Scientist: This site on rhamnogalacturonan acetylesterase from Agaricales is mostly loops, with greasy side chains scattered among charges and exposed backbone. A binder has to cover the nonpolar patches without stranding polar groups away from water. Our candidate is a helical minibinder of 68 residues.

The target sequence is: MNEDAYKKGPSKHRELPLNPLLPSTKMRATSLSFVLTAIASVAYGQTVYLAGDSTMAKGGGGSGTDGWGQYLGQYLSIPTVNMAIAGRSARSYTDEGRFTTLINTAKKGDFVIIEFGHNDGTSGAVDNGREDAVGSDTTTTTTVTESDGSTKVIHTFNYYMENAVNSLKAKGAIPIISSQTPDNIWSGNVLSPASRFVGYAQLGASQTGVTYVDHFNYVATQYESIGQSTVNTYYPIDHTHTSVTGATVVAQAFVRGLVCGKSALASKVNSAGHAVPLSGKCL

The starting binder is: MNPVERLFRLSRLIARFDRRSGGGPPRLLARAVEAFDRLEARNAALPVDRYDELVASGELDPEEVADF

The predicted pose of the binder on its target:
Amino acid sequence: MNEDAYKKGPSKHRELPLNPLLPSTKMRATSLSFVLTAIASVAYGQTVYLAGDSTMAKGGGGSGTDGWGQYLGQYLSIPTVNMAIAGRSARSYTDEGRFTTLINTAKKGDFVIIEFGHNDGTSGAVDNGREDAVGSDTTTTTTVTESDGSTKVIHTFNYYMENAVNSLKAKGAIPIISSQTPDNIWSGNVLSPASRFVGYAQLGASQTGVTYVDHFNYVATQYESIGQSTVNTYYPIDHTHTSVTGATVVAQAFVRGLVCGKSALASKVNSAGHAVPLSGKCL
Amino acid sequence: MNPVERLFRLSRLIARFDRRSGGGPPRLLARAVEAFDRLEARNAALPVDRYDELVASGELDPEEVADF
């Protein structure tokens, strides 16, 4: 059990209807003390759990990089627990039991941000353990060939995502589906387009009735405003994995998406989060 | 056509095929998806020190990227 987010102090809204107490009665010190004791409550904290890949995970994609999940907490009034794992897709995170661990860990009222896509693409002739069946639905399957020549049946992106979301909802947790981050690849002043997994993330949120954060487009819009020359400095080793500075910008874009989308998590954005430099523009 | 413009075209084809019939014609959707994923992976794998040169020259070709 994680207890690190308790709110302390008495609530200023603890004035119960003292008017129904005895007619013309003055409150005695003992009675007032008992009432104050009886209405004092323990605030318990909510936690934000993060599920994703190397773009979100501690340590990022290697030396000089880090995932944006490490920089989200500074913009929230409640703690974050980063459970993202480098190299994972929605499929491999499922197959390795990591969604099961997350579902068993989250409690009623906790938030869970789920963001995949970079590793869910097709791998050619031999299964890479991460690819999904092609399709936007939850019932399509594909047979893939393993390296030993045997076959395996795999499912769509939204099969894996929506199963996790529905399991979390059943526990009373509050899932949020976030679209993957962009790659730092440009043609002139135009950033490379969204993969199909951005649209799939949006569809999965709609079909399960949870919040969608359009993280891809909030990041892409911010990058186009900042400009390619500066954004290139955020990618020290490749076109996918950010420096600490880049990861912070990506986290800020996510926070903007929370506030603009009017997510329930938006009420937990602190003053630093409301000051992020996106100029107040909602997509 | 530069590789970002090619990705935009493939993205629109995939969206059309996927949305229209819950998957579109299986062969055309699968081919568009394979082409997009291969080109995206090639772009992401380019050495950072040569990226601007390769994009400017137009020499990026999906058939020349490493297979998935």

Colleague: The structures here are computed, so every effect on binding is a prediction, with no measurement behind it. Each variant is compared with the baseline, the best design up to that point.

Scientist: Does the F68Y variant hold on to the target more tightly?

Colleague: Seemingly not; its predicted grip stays similar. F68 is the binder's last residue, in a loop with no lasting contact with the target. Tyrosine adds a hydroxyl to the ring but finds no steady partner either, so the baseline keeps F68.

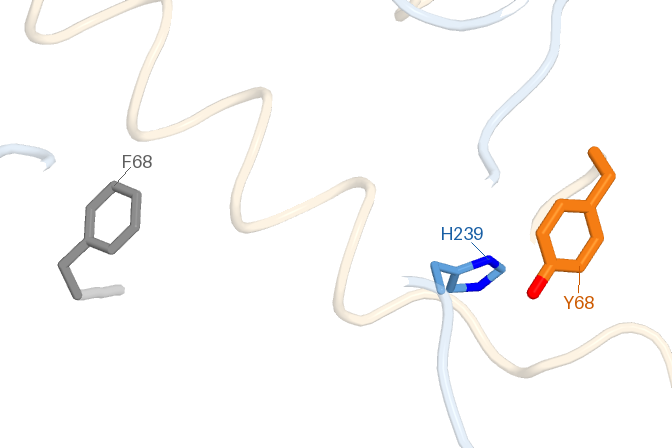
F68Y is shown with target H239, the old binder overlaid on the new pose, with the old side chain gray, the new one orange and the target blue. The close-ups each come from a single predicted structure, whose polar contacts are dashed; a bond that most other predictions lack is treated as absent in the text.

Scientist: Is D18V something I'd regret ordering, binding-wise?

Colleague: Probably; predicted binding gets far worse. D18, in the binder's first helix, hydrogen-bonds to the backbone and side chain of target S136 and to target Y200, and also rests against that tyrosine. Valine's side chain cannot form hydrogen bonds, which may explain the loss. The variant has no reliable placement on the target, however, so its contacts are unknown.

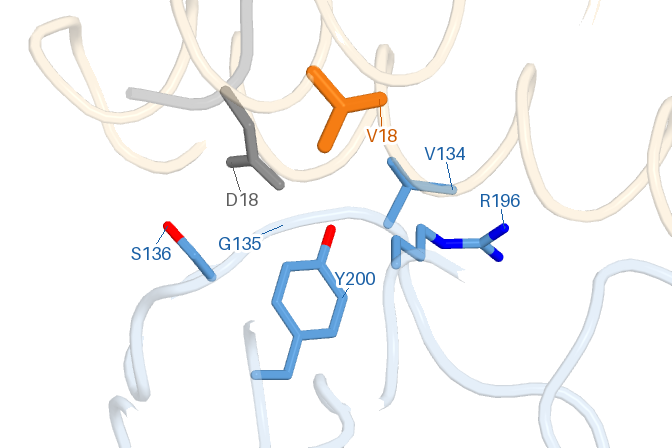
D18V is overlaid on the earlier design's pose, near target S136, R196 and Y200.

Scientist: Could F68L cost the binder some of its grip on the target?

Colleague: No, the modelled grip stays about as before. Leucine removes the aromatic ring and, like phenylalanine and tyrosine, never settles against the target. This end of the chain appears to contribute little to the interface.

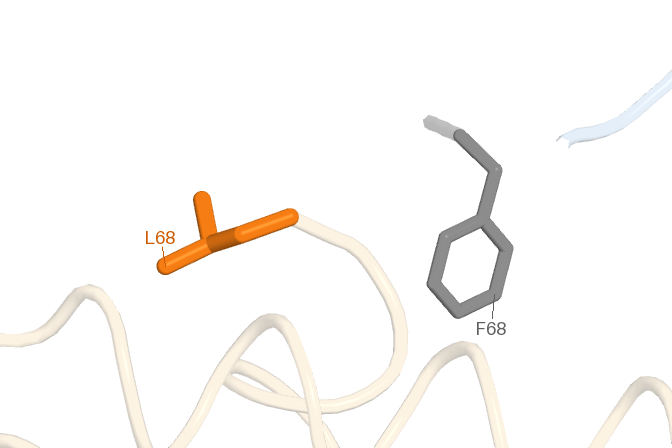
F68L is shown with the old binder overlaid on the new pose and no target residue near enough to draw.

Scientist: Does L46N give a tighter hold?

Colleague: Seemingly not; the predicted hold loosens. Binder L46 lies in the loop after the second helix and hydrogen-bonds to target H239 through its backbone. Asparagine only grazes H239, and binder V48 loses its contact with target D238. A side chain can influence a backbone bond, perhaps here by changing the shape the loop prefers.

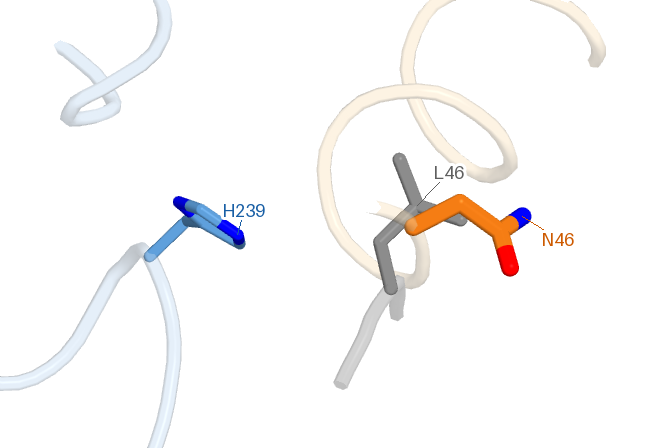
L46N is shown beside target H239.

Scientist: Would I regret ordering V48Y?

Colleague: Probably; computed binding gets worse. In that same binder loop, V48 nestles against target I237 and D238. Tyrosine instead hydrogen-bonds to the backbone of target N232 and leans on H239. The new bond apparently does not repay the loss of the compact valine's fit, so V48 stays.

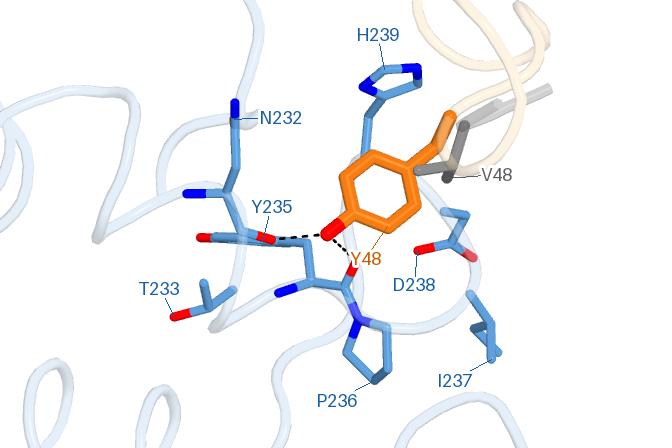
V48Y is shown among target N232, I237, D238 and H239.

Scientist: Could E40W cost the binder some grip?

Colleague: Yes, the predicted grip loosens. E40, in the binder's second helix, sits near target D183, putting like charges together. Tryptophan removes that repulsion, lies against D183 and hydrogen-bonds to it. Binder F8 also gains contact with target S192, and binder S11 bonds to the backbone of target A194. All of this looks favorable, so the contacts don't explain the result.

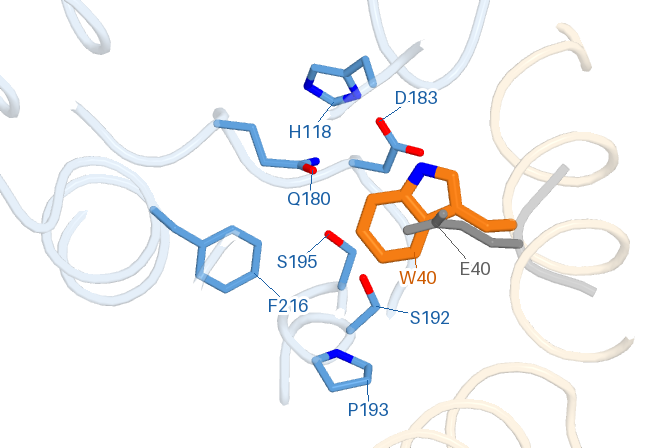
E40W is shown with target D183, S192, P193 and S195.

Scientist: Does the V4I variant hold on more tightly?

Colleague: Seemingly not; its modelled grip weakens. V4, early in the binder's first helix, fits against target W186, S187 and S192. Isoleucine keeps the serines but loses W186, while binder V48 comes away from target D238. The extra carbon may seat the helix differently, so a greasier residue need not fit better.

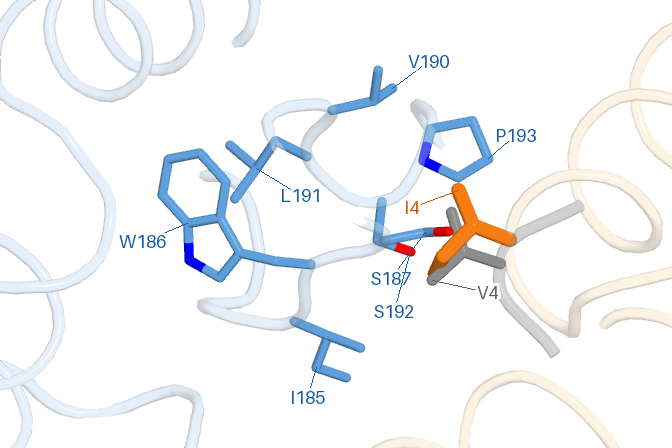
V4I is shown beside target W186, S187 and S192.

Scientist: Is V4S an order I'd regret?

Colleague: Probably; binding is predicted to get far worse. Of valine's partners, serine keeps only target S187, and binder N2 loses its hydrogen bond to that residue. Contacts do appear elsewhere, from binder F8 to target S192, S11 to the backbone of A194, and A44 to the backbone of H239, but they seem not to compensate. Taken with isoleucine, this suggests that both valine's shape and its nonpolar character matter.

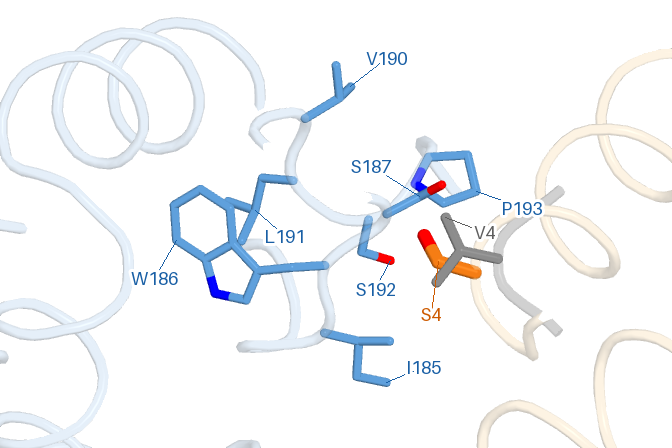
V4S is shown with target I185, W186, S187 and S192.

Scientist: Could P47K cost some of the binder's hold?

Colleague: Yes, the predicted hold loosens sharply. Binder P47 only brushes target H239, and the lysine variant cannot be placed with confidence, leaving no new contacts to interpret. Proline restricts the backbone, so it may arrange the loop for its neighbors L46 and V48. The starting design remains the baseline.

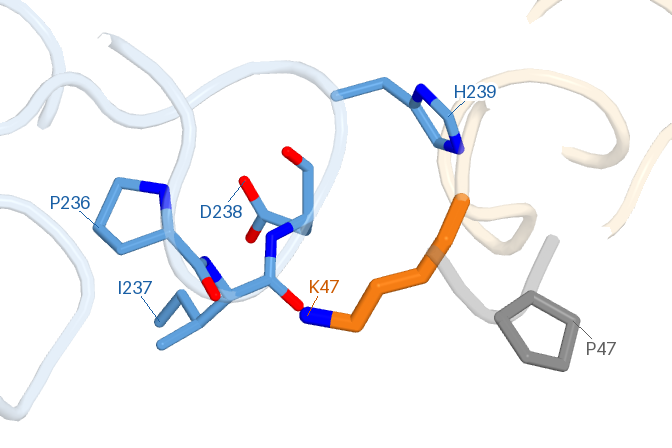
P47K is overlaid on the earlier design's pose, near target P236, I237, D238 and H239.

Scientist: Does the D18E variant hold on to the target more tightly?

Colleague: Seemingly yes; predicted binding improves, and D18E joins the baseline. Glutamate keeps the negative charge on a side chain one carbon longer. It still rests on target Y200 and hydrogen-bonds to it, though the bonds to target S136 disappear. The longer reach may suit Y200 better, but the contacts alone don't establish why. Set beside D18V, this suggests that a polar partner for Y200 matters more than the bonds to S136.

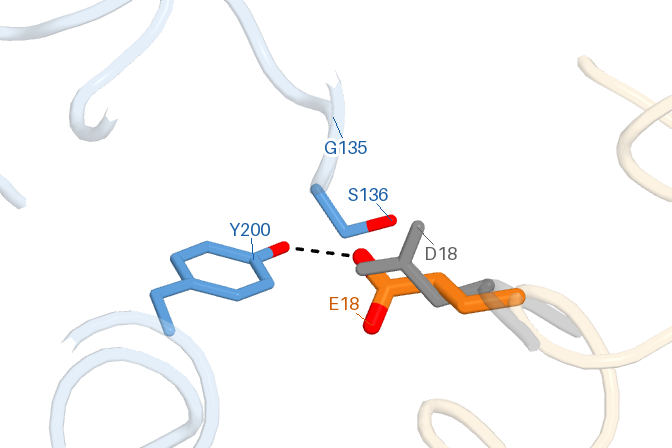
D18E is shown with target G135, S136 and Y200.

Scientist: On that baseline, would I regret ordering N43L?

Colleague: No, it improves predicted binding, and the baseline now carries D18E+N43L. Position 43, in the binder's second helix, lies against target I185 both before and after. Leucine offers that isoleucine a hydrocarbon surface in place of a polar amide, plausibly a better match.

The binder also shifts on the target. Its F8 gains target S187 and S192, and its S11 hydrogen-bonds to the backbone of A194. Meanwhile binder N2 loses its bond to S187, and V4 leaves W186 and S192. The benefit may therefore come from the new seating as well as the local chemistry.

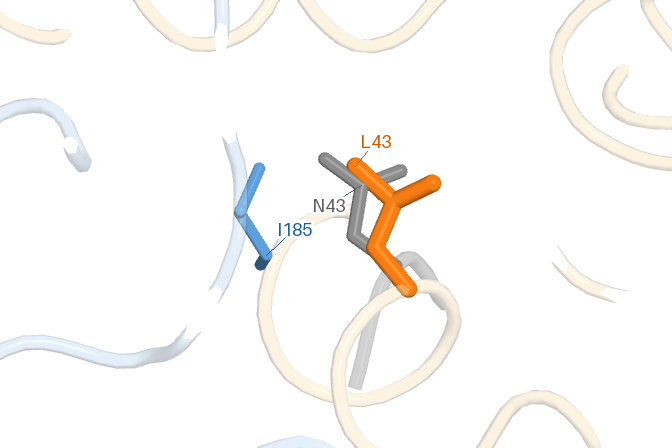
N43L is shown beside target I185.

Scientist: Could A44V cost the binder some grip?

Colleague: No, the computed grip stays much as before. A44, in the binder's second helix, shares a backbone-to-backbone hydrogen bond with target H239. Valine preserves it and adds contact with target D183, while target I185 gains binder Y51 and loses binder V4. These exchanges seem to balance, and the baseline keeps alanine.

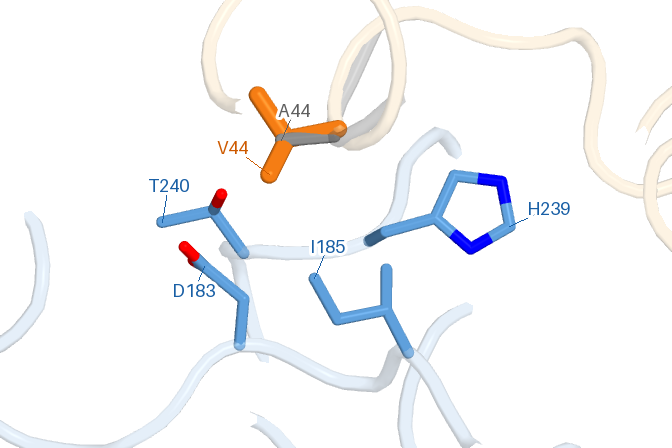
A44V is shown among target D183, I185, H239 and T240.

Scientist: Does L46Q make the hold any tighter?

Colleague: Seemingly not; the predicted hold stays similar, and L46 remains. Glutamine retains the backbone hydrogen bond to target H239, and binder L7 picks up target I185. A polar residue is thus tolerated here. Asparagine lost that bond and fared worse, albeit on an earlier baseline, which suggests that backbone position matters more than a greasy side chain.

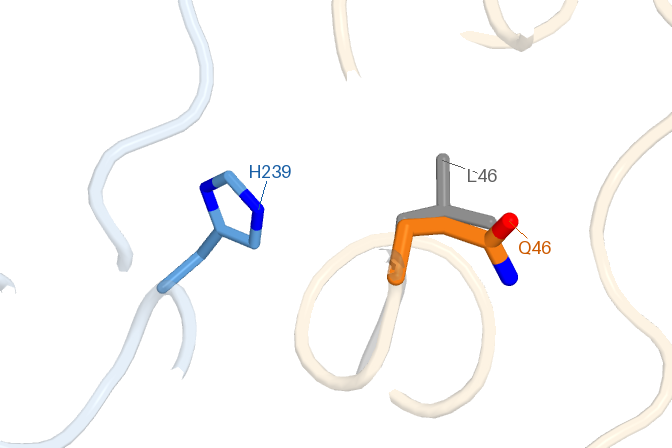
L46Q is shown beside target H239.

Scientist: Is P47Q a mutation I'd regret ordering?

Colleague: Probably; modelled binding gets worse. Where proline skims target H239, glutamine makes only glancing contact with I237 and H239. Next door, binder V48 moves off target I237 and D238 onto N232 and H239, much as tyrosine did in V48Y. Both replacements of P47 fit the idea that proline holds this loop in a useful shape.

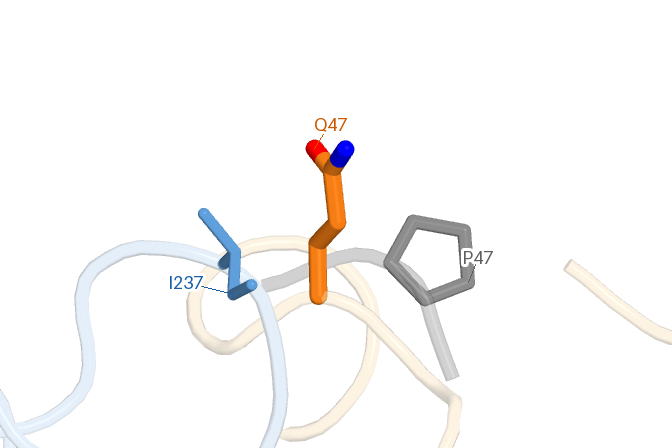
P47Q is shown beside target I237.

Scientist: Could L7F cost any grip?

Colleague: No, the grip is predicted to stay about the same. L7, in the binder's first helix, rests on target P193. Phenylalanine keeps that contact and reaches I185, while binder F8 meets target W186 and binder E40 meets D183. But binder S11 loses its bond to target A194, and E18 lets go of Y200 altogether. The added packing seems to be offset by lost polar contacts, so L7 stays.

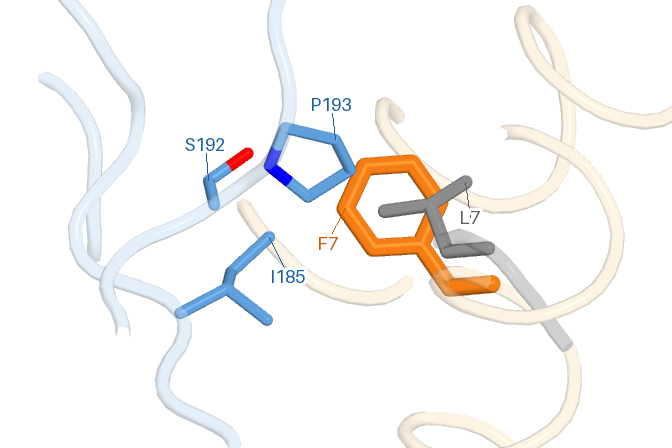
L7F is shown with target I185, S192 and P193.

Scientist: Does the P25R variant hold on more tightly?

Colleague: Seemingly not; its expected grip stays similar. P25 sits in a binder loop, where neither proline nor arginine engages the target consistently. Unlike P47, it may have no important contacts to position, and the mutation is not kept.

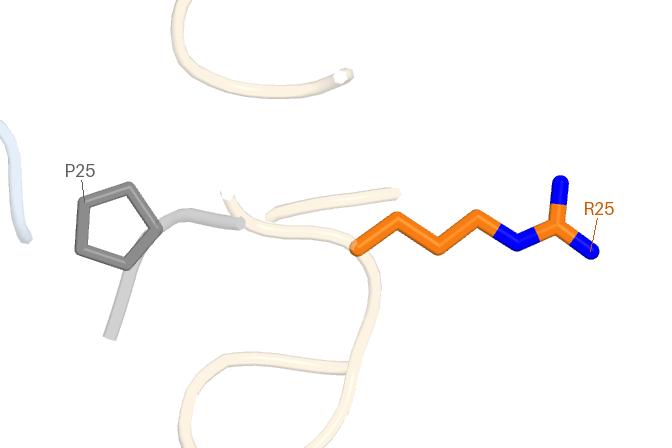
P25R is shown with the old binder overlaid on the new pose and no target residue close enough to draw.

Scientist: Which design comes out best overall?

Colleague: D18E+N43L, which is predicted to bind far better than the start and has a confidently modelled interface.

Its sequence is: MNPVERLFRLSRLIARFERRSGGGPPRLLARAVEAFDRLEARLAALPVDRYDELVASGELDPEEVADF

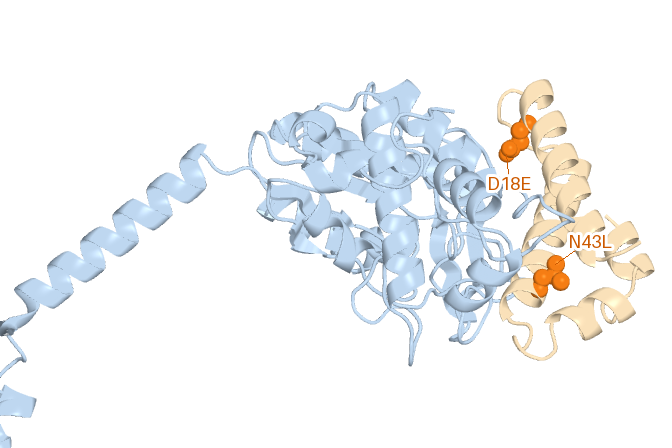
The whole final complex shows the target in pale blue and the binder in pale orange, with the side chains changed by D18E+N43L as orange spheres.

Scientist: So what does this target want from a binder?

Colleague: The predictions favor well-fitted nonpolar side chains along the target loop from I185 to P193: leucine at binder position 43 against I185, a compact valine at 4, and L7 and F8 over P193. They also favor an acid at 18 facing target Y200, preferably glutamate. In the second helix, binder V33 meets target V134 and R196, F36 meets S195, and D37 hydrogen-bonds to T122 and forms a salt bridge with R196. No variant tests those positions, or F8, or S11 with its bond to target A194.

Around target I237 to H239, the predictions favor keeping the backbone bonds from binder positions 44 and 46, with proline at 47 and valine at 48. They show little to gain from the mutations at 25 and 68. They weigh against valine at 18, serine or isoleucine at 4, tryptophan at 40, asparagine at 46, tyrosine at 48, and trading the proline at 47 for a long, flexible side chain.